The target is a recombinase zinc beta ribbon domain-containing protein from Micromonosporaceae, possibly a single domain of it: MGIMVTAQPRGSRSDPYFLRGLLYCGERRLVPVYSARSARYYACPNLRCRRLLVLAEEIEQLVWGRYVQLNADAADTVSRDRRRDALLTVLQGVRIGASLNDLDFSWRD

The starting design is a helical minibinder of 67 residues: SMSEKEIAKWALDVAREMGDVDEAVKEIERKQPNLPSNIKTAIDVFKEKGDSDLFIARLEYILSQLQ

Modelled complex:
């Protein structure tokens, strides 16, 4: 099998998918998957979806970039393995609209 | 006739073995005139974007999710 849903425990700091459980395409929550070709993706569970796979590094850069814009001082000391913890304090989720230029952030409180 | 899973596995094998996704898509369409919609969509997206790695990753994901 050339692609696998990752078996890493949710919330693990060794988990490279720091947006696990936070990404949506419409009402569908995206799941982390690993390609045998070493790219990381977040995948839509609807197999007929035109988007289907979102390149993990791309969406992760966009979401983290937004966190940095809004939380510059706090972000300055956050190592990559701590990004998920930081995001979970302020973010409920992100919905991807028509393109990756169209992200709808659901902030806590 | 082949099941959806068998078609997905076969299409993925064609793409991997030929090493050229442009040529593999032509072969897949030629050999299977009644492709499942998820594979048709993968081909349509490939024709639009030209992203061979994404095409293979889509088929791998589809296959991993089919019974």
């Amino acid at each position: 099998m050339g692609i696998m849903v990752t078996a890493q425990p949710r919330g693990s700091r060794s988990d490279p998918y720091f947006l696990r459980g936070l990404l949506y395409c419409g009402e569908r929550r995206l799941v982390p998957v690993y390609s045998a070709r070493s790219a990381r993706y977040y995948a839509c569970p609807n197999l007929r979806c035109r988007r289907l796979l979102v390149l993990a590094e791309e969406i992760e850069q966009l979401v983290w970039g937004r966190y940095v814009q809004l939380n510059a001082d706090a972000a300055d000391t956050v190592s990559r393995d701590r990004r998920r913890d930081a995001l979970l304090t302020v973010l409920q989720g992100v919905r991807i609209g028509a393109s990756l230029n169209d992200l709808d952030f659901s902030w806590r409180d | 006739s082949m099941s959806e899973k068998e078609i997905a596995k076969w299409a993925l094998d064609v793409a991997r073995e030929m090493g050229d996704v442009d040529e593999a898509v032509k072969e897949i369409e030629r050999k299977q005139p009644n492709l499942p919609s998820n594979i048709k969509t993968a081909i349509d997206v490939f024709k639009e974007k030209g992203d061979s790695d994404l095409f293979i990753a889509r088929l791998e994901y589809i296959l991993s999710q089919l019974q």

The site on the target combines strand residues Tyr41, Ala43, Leu53 and Leu55 with loop residues Val31, Val33, Arg37, Cys44, Pro45 and Leu47 through Leu52, so hydrophobic side chains lie beside several arginines. The binder meets it with helices 3 and 4. All structures and outcomes here come from prediction, and real binding may differ.

Each round mutates the baseline, the best binder so far, and mutations are carried forward only where stated.

## Round 1: positions 61 and 66

The first variant is p.Tyr61Met + p.Leu66Gly. Binder Tyr61, in helix 4, packs against the target's Ile3, Val33, Ala43, Cys44, Leu47, Leu52 and Leu53 and hydrogen-bonds to the Cys44 backbone; binder Leu66, in the terminal loop, touches Leu47. Predicted affinity falls sharply. Methionine covers less of the patch and loses the hydrogen bond, while glycine makes no stable contact. Either loss could contribute.

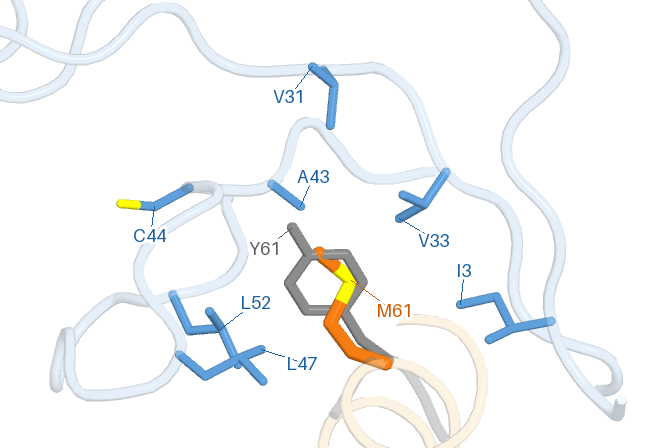
p.Tyr61Met, with the old side chain in gray, the new in orange and target residues, including Val33, Ala43, Leu47 and Leu52, in blue. Only one of the repeated predictions is pictured each time, with dashes for its possible hydrogen bonds; the text goes by what most predictions agree on, which may be fewer bonds.

## Round 2: position 58

p.Arg58Ala shortens a helix 4 side chain that hydrogen-bonds to the backbone of target Cys49, Arg50 and Arg51 and rests on Leu52 and Leu53. The result is a large decrease in predicted affinity. Alanine only grazes the leucines. Arginine probably anchors this loop by combining long reach with a guanidinium group suited to backbone carbonyls.

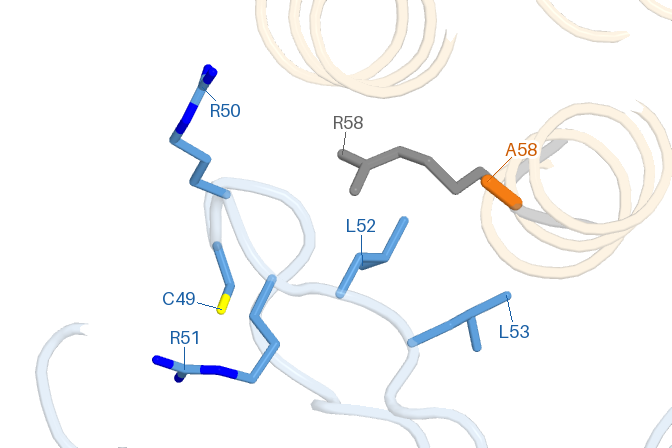
p.Arg58Ala beside target residues Cys49 through Leu53.

## Round 3: position 60

Glu60 in helix 4, changed by p.Glu60Trp, contacts target Gly2 and Ile3 and hydrogen-bonds to Ser35. Predicted affinity falls. Tryptophan lies against target Arg37 instead, and binder Tyr61 loses its backbone hydrogen bond. The bulky ring may disturb its neighbor as well as removing a polar contact.

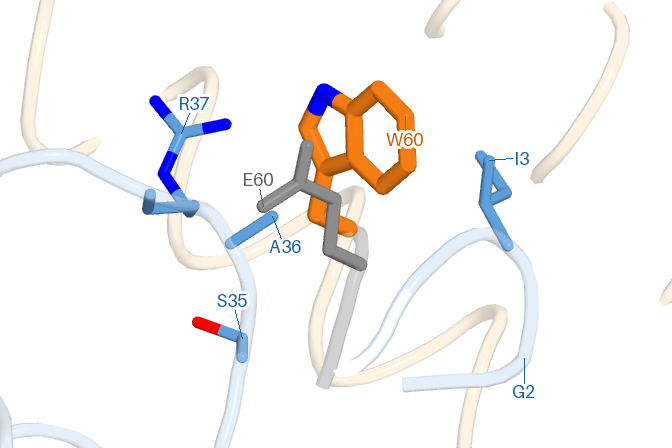
p.Glu60Trp with target Gly2, Ile3, Ser35 and Arg37.

## Round 4: positions 57 and 58

p.Ala57Arg + p.Arg58Lys alters adjacent helix 4 residues: the alanine sits against target Tyr41, and the arginine holds the Cys49–Arg51 backbone. Predicted affinity drops steeply, and the binder cannot be placed reliably. Crowding at 57 and lysine's more limited hydrogen bonding are both plausible causes, though there are no contacts to confirm either.

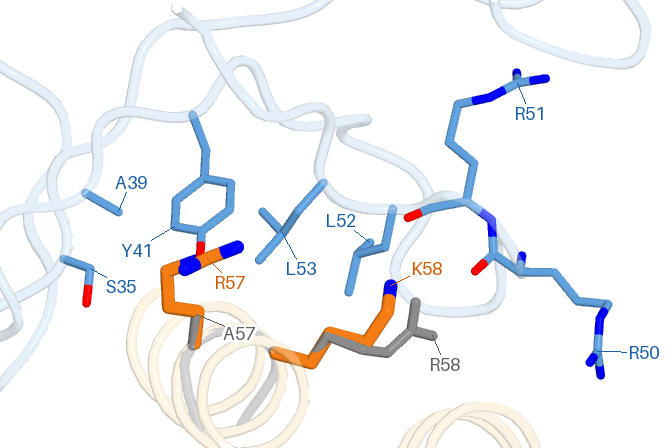
p.Ala57Arg + p.Arg58Lys overlaid on the baseline pose, near target Tyr41 and Arg50 through Leu53.

## Round 5: positions 58, 60 and 66

In p.Arg58Met + p.Glu60Met + p.Leu66Phe, hydrophobic residues replace those contacting, respectively, the target's Cys49–Leu53 stretch, its Gly2, Ile3 and Ser35, and its Leu47. Predicted affinity decreases greatly, with no dependable pose. Methionine cannot reproduce arginine's hydrogen bonds, which fits round 2, but the mutations cannot be judged separately.

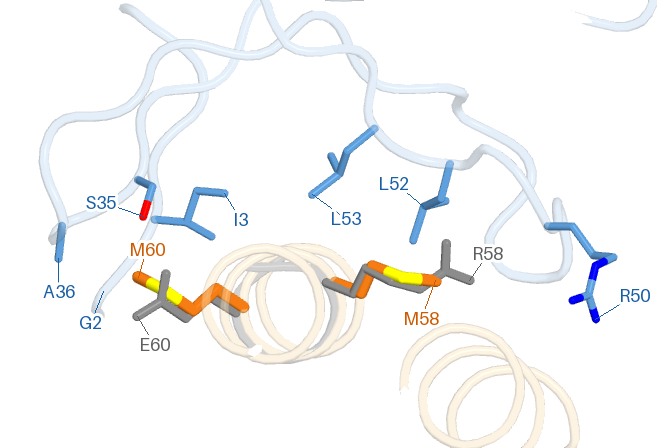
p.Arg58Met and p.Glu60Met superposed on the baseline pose, with target Ile3, Ser35, Arg50 and Leu52.

## Round 6: position 64

p.Ser64Ile enlarges a helix 4 residue that only brushes target Met1 and Ile3. Predicted affinity decreases. Isoleucine packs against both, while binder Ile62 loses target Leu52. Contact with the target's N-terminus may be a poor trade for packing at the main patch, although the contacts offer no firm explanation.

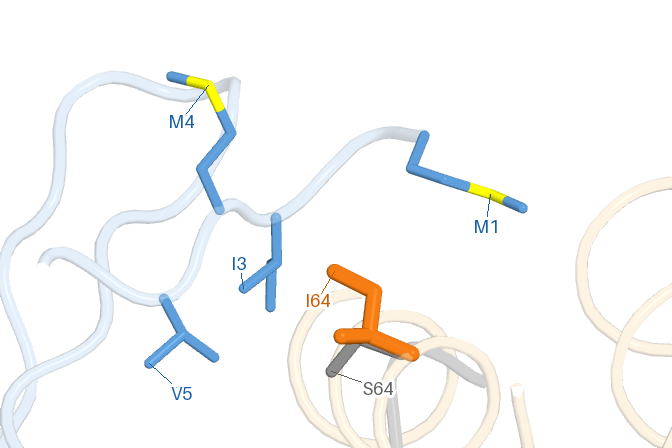
p.Ser64Ile beside target Met1, Ile3, Met4 and Val5.

## Round 7: position 54

p.Leu54Met replaces a helix 4 leucine that leans on target Leu53. Predicted affinity rises, and this variant becomes the baseline. Methionine retains Leu53 and also reaches target Tyr41, though binder Arg58 slips off Leu53. A longer, unbranched side chain probably adapts better to the strand surface, and sulfur pairs well with aromatic rings.

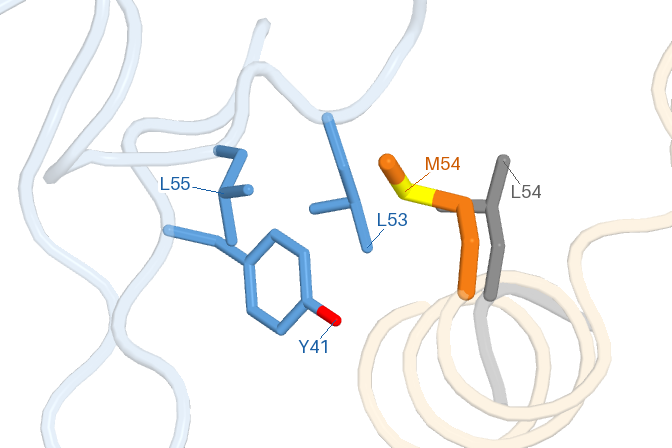
p.Leu54Met with target Tyr41, Leu53 and Leu55.

## Round 8: positions 16, 41 and 58

Next comes p.Arg16Glu + p.Thr41Ile + p.Arg58Ala. In the binder, Arg16 of helix 1 has no lasting target contact, Thr41 of helix 3 touches Arg50, and Arg58 bonds to the Cys49 and Arg50 backbone. Predicted affinity falls a long way. The new glutamate forms a salt bridge with target Arg37, and the isoleucine contacts Arg48 and Arg50. These additions apparently cannot offset alanine at 58, which was costly alone in round 2.

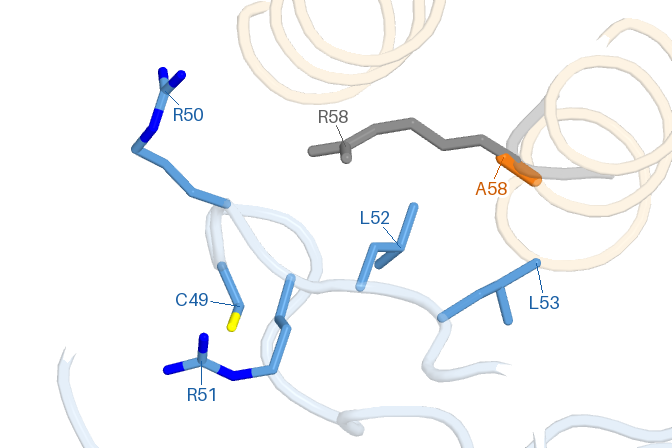
p.Arg58Ala among target Cys49, Arg50, Arg51, Leu52 and Leu53.

## Round 9: position 58

p.Arg58Tyr puts an aromatic residue where arginine meets the target's Cys49 and Arg50 backbone and Leu52. A marked decrease in predicted affinity follows. Tyrosine packs against Leu52 and Leu53 and bonds to the Leu47 backbone instead, while binder Tyr61 loses both Leu52 and Leu53. Filling the space seems insufficient without arginine's hydrogen-bonding pattern.

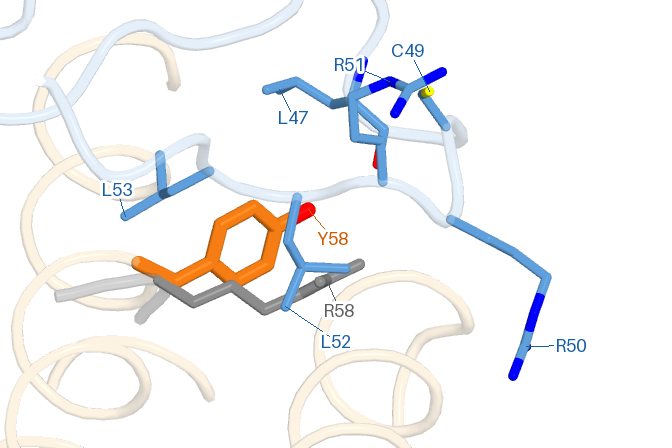
p.Arg58Tyr with target Leu47 and Cys49 through Leu53.

## Round 10: positions 37, 56 and 61

With p.Ser37Glu + p.Ile56Thr + p.Tyr61Val, the binder changes a helix 3 serine bonded to target Arg48, a helix 4 isoleucine against Arg37, and the tyrosine on the hydrophobic patch. Predicted affinity falls heavily. Glutamate merely packs against Arg48, threonine hydrogen-bonds to Arg37, and valine reaches only Val33. The uncovered patch is a likely factor, but this round does not isolate it.

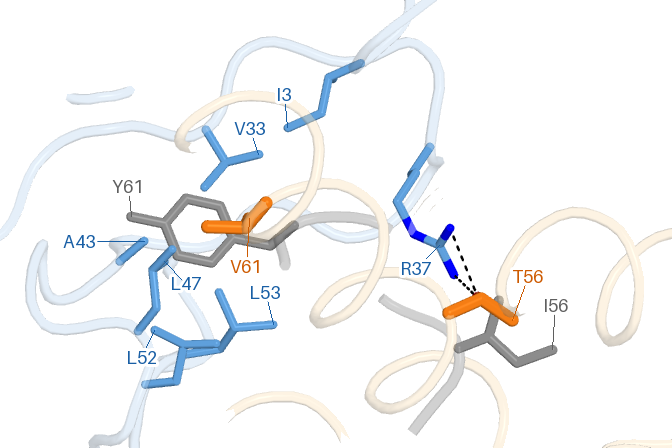
p.Ile56Thr and p.Tyr61Val with target Val33, Arg37, Ala43, Leu47 and Leu52.

## Round 11: positions 23 and 41

p.Glu23Asp + p.Thr41Asn changes a helix 2 glutamate with no persistent target contact and the helix 3 threonine against target Arg50. Predicted affinity increases, and both mutations enter the baseline. The aspartate remains out of contact, while asparagine hydrogen-bonds to the target's Arg48 backbone. Binder Arg58 exchanges its Cys49 bond for one to Arg51 and regains Leu53. A better fit along the loop is plausible, though neither mutation is tested alone.

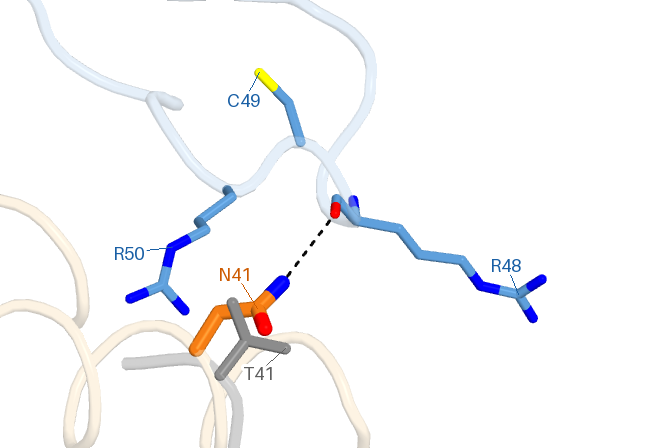
p.Thr41Asn beside target Arg48, Cys49 and Arg50.

## Round 12: position 66

p.Leu66Tyr swaps the terminal-loop leucine that touches target Leu47. Predicted affinity is essentially unchanged, and the baseline keeps leucine. Tyrosine finds no stable partner, suggesting that this peripheral contact contributes little.

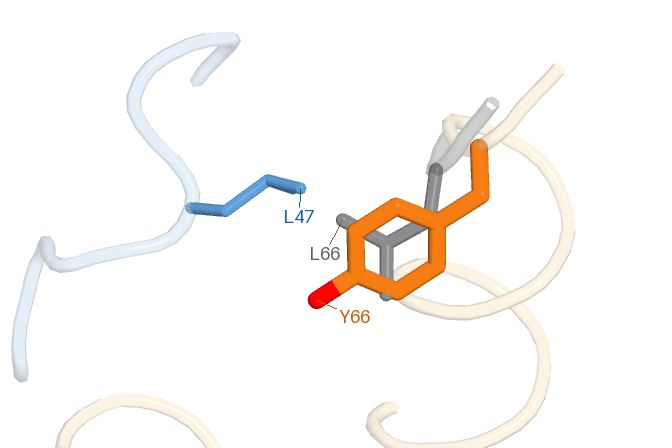
p.Leu66Tyr near target Leu47.

## Round 13: positions 38, 53 and 56

The mutations p.Asn38Ser + p.Asp53Glu + p.Ile56Leu are conservative. Binder Asn38 in helix 3 skims target Leu47; in helix 4, Asp53 forms a salt bridge with target Arg37, and Ile56 now only grazes that arginine. Predicted affinity rises, so all three are carried forward. Serine still hardly meets Leu47, glutamate preserves the bridge, and leucine packs against Arg37. Binder Arg58 recovers its Cys49 bond, and Ile62 gains target Leu47. Holding Arg37 by both charge and packing may help, but the gain belongs to the set.

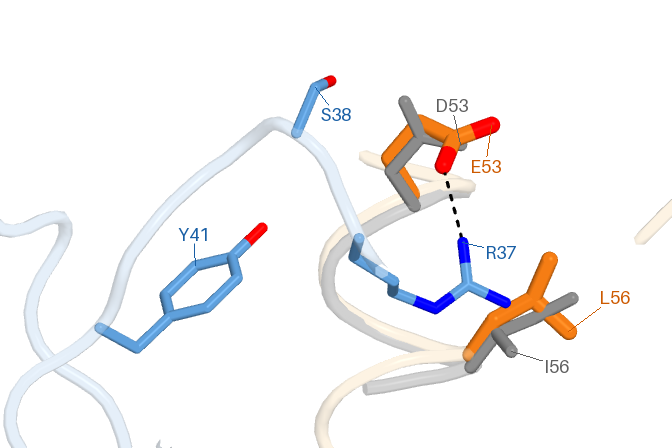
p.Asp53Glu and p.Ile56Leu with target Arg37, Ser38 and Tyr41.

## Round 14: position 61

p.Tyr61Val, now alone, replaces the ring that contacts target Val33, Ala43, Leu47, Leu52 and Leu53 and bonds to the Cys44 backbone. Predicted affinity decreases. Valine retains only Val33, and binder Ile62 loses Leu47. Hydrophobic character is probably inadequate here without tyrosine's reach and hydroxyl.

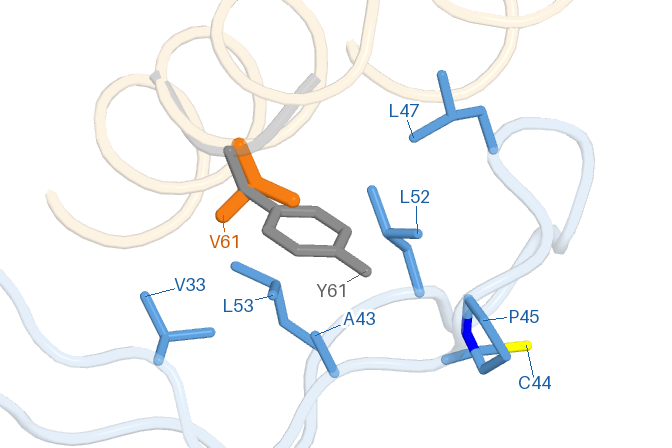
p.Tyr61Val with target Val33, Ala43, Cys44, Leu47, Leu52 and Leu53.

## Round 15: positions 45, 57 and 61

p.Val45Ile + p.Ala57Ile + p.Tyr61Glu alters a helix 3 valine against target Arg50, the alanine against Tyr41, and the tyrosine across the hydrophobic patch. Predicted affinity falls severely, and the binder's placement becomes uncertain. A charge on that patch and added bulk at 57 could each interfere, but their effects are unresolved.

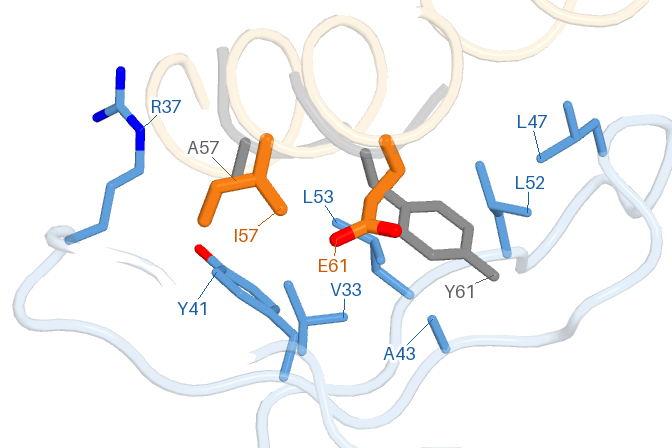
p.Ala57Ile and p.Tyr61Glu laid over the baseline pose, with target Val33, Tyr41, Ala43 and Leu52.

## Round 16: positions 56 and 61

p.Leu56Ile + p.Tyr61Phe restores isoleucine where leucine contacts target Arg37 and removes the hydroxyl from the tyrosine bonded to Cys44. The decrease in predicted affinity is large. Isoleucine still touches Arg37, but phenylalanine trades target Leu52 and Leu53 for Val31 and Pro45. Binder Arg58 abandons the Cys49–Arg51 backbone for that of Cys44. The hydroxyl may therefore position both the ring and the arginine, although the change at 56 could also matter.

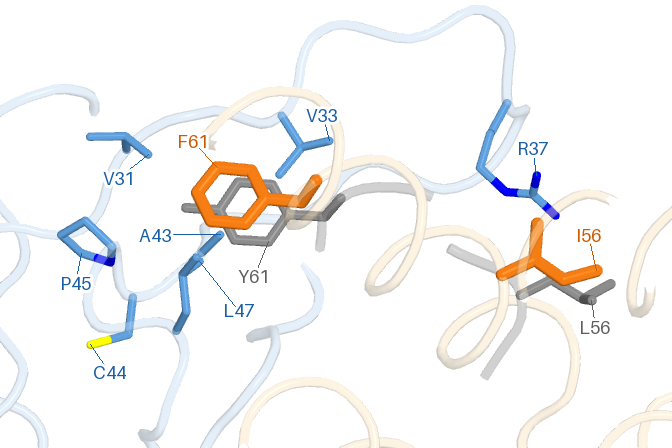
p.Leu56Ile and p.Tyr61Phe with target Val31, Val33, Arg37, Cys44 and Pro45.

## Round 17: positions 41 and 65

In p.Asn41Asp + p.Gln65Met, the original asparagine bonds to the target's Arg48 backbone and touches Arg50, while the helix 4 glutamine rests on Leu47. Predicted affinity holds about level, and neither mutation is adopted. Aspartate keeps Arg50 without the hydrogen bond, and methionine keeps Leu47. Binder Ser37 gains a bond to Arg48, while binder Arg16 approaches the like-charged target Arg37. Either these changes balance or both positions are tolerant.

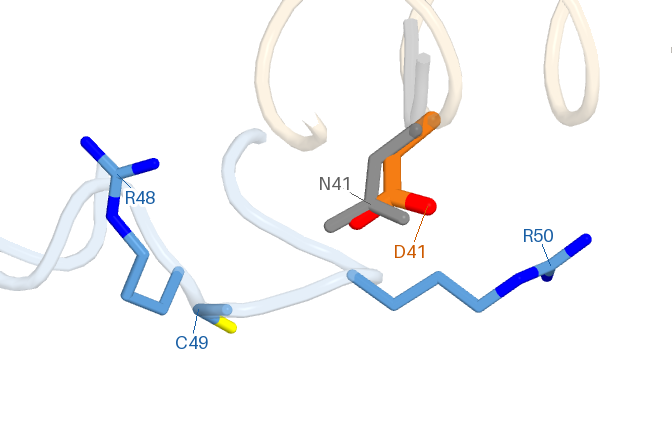
p.Asn41Asp beside target Arg48, Cys49 and Arg50.

## Round 18: position 61

p.Tyr61Trp enlarges the ring that spans the target's hydrophobic patch and bonds to its Cys44 backbone. Predicted affinity falls substantially. Tryptophan keeps Val33, Ala43 and Leu47 but loses Leu52, Leu53 and the hydrogen bond, and binder Arg58 releases the Arg50 and Arg51 backbone. With smaller replacements also faring poorly, the site seems to favor tyrosine's particular shape and hydroxyl placement.

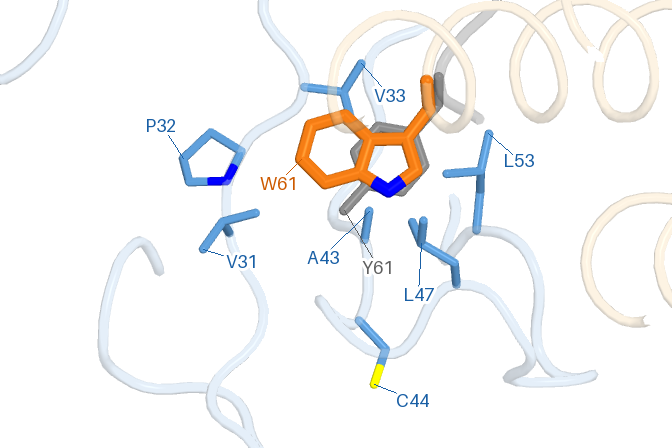
p.Tyr61Trp with target Val33, Ala43, Cys44, Leu47 and Leu53.

## Round 19: position 53

p.Glu53Arg reverses the charge of the helix 4 residue salt-bridged to target Arg37. Predicted affinity decreases. The new arginine makes only glancing contact with target Arg37, Ser38 and Tyr41; binder Leu56 loses Arg37, and Arg58 its Cys49 bond. Replacing attraction with repulsion is the likely cause.

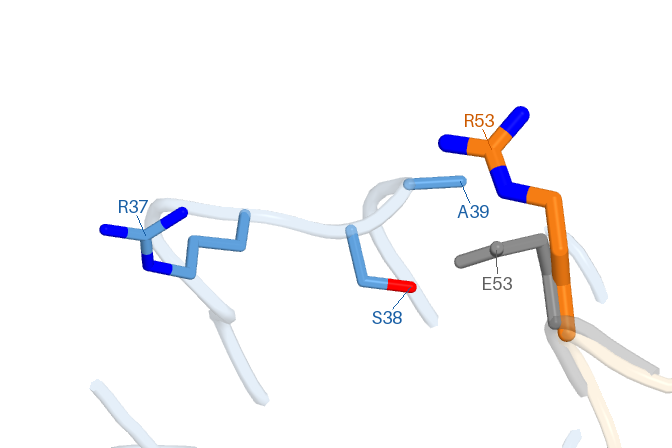
p.Glu53Arg near target Arg37, Ser38 and Ala39.

## What the predictions favor

The best design is the baseline from round 13: SMSEKEIAKWALDVAREMGDVDDAVKEIERKQPNLPSSIKNAIDVFKEKGDSEMFLARLEYILSQLQ

It carries p.Glu23Asp + p.Asn38Ser + p.Thr41Asn + p.Asp53Glu + p.Leu54Met + p.Ile56Leu. Its interface is modelled with confidence, and its predicted affinity is far above that of the starting design.

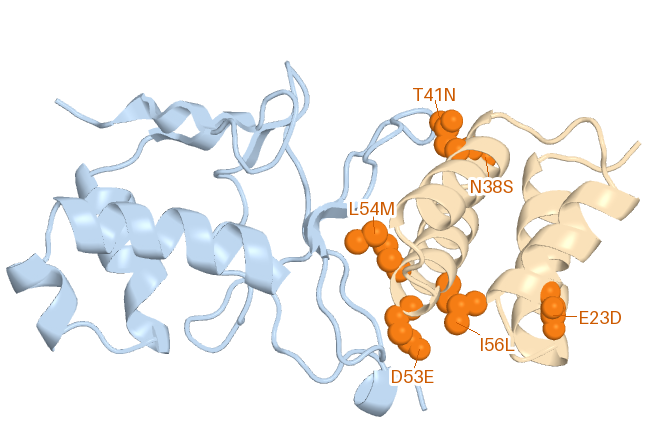
The final complex, with the target in pale blue, the binder in pale orange and side chains that differ from the start as orange spheres.

The predictions favor a binder built around Arg58 and Tyr61 of helix 4. The arginine hydrogen-bonds to the target's Cys49–Arg51 backbone, while the tyrosine covers Val33, Ala43, Leu47, Leu52 and Leu53 and bonds to the Cys44 backbone. Every variant that replaces either has lower predicted affinity. Beside them, binder Met54 and the small Ala57 meet target Tyr41, and binder Ile62 packs against Leu47 and Leu52.

Around this core, the favored design pairs the target's arginines with acidic and aliphatic side chains. Binder Glu53, Glu60 and Leu56 surround target Arg37; binder Asp44, Glu48, Val45 and Asn41 meet target Arg50, although those at 44 and 48 are never varied. Binder positions 41, 65 and 66 appear more forgiving.

The predictions argue against positive charge at 53, tryptophan at 60, isoleucine at 64 and, less certainly, bulk at 57. Above all, they disfavor gaining peripheral contacts at the expense of the backbone hydrogen bonds and packing supplied by the binder's Arg58 and Tyr61.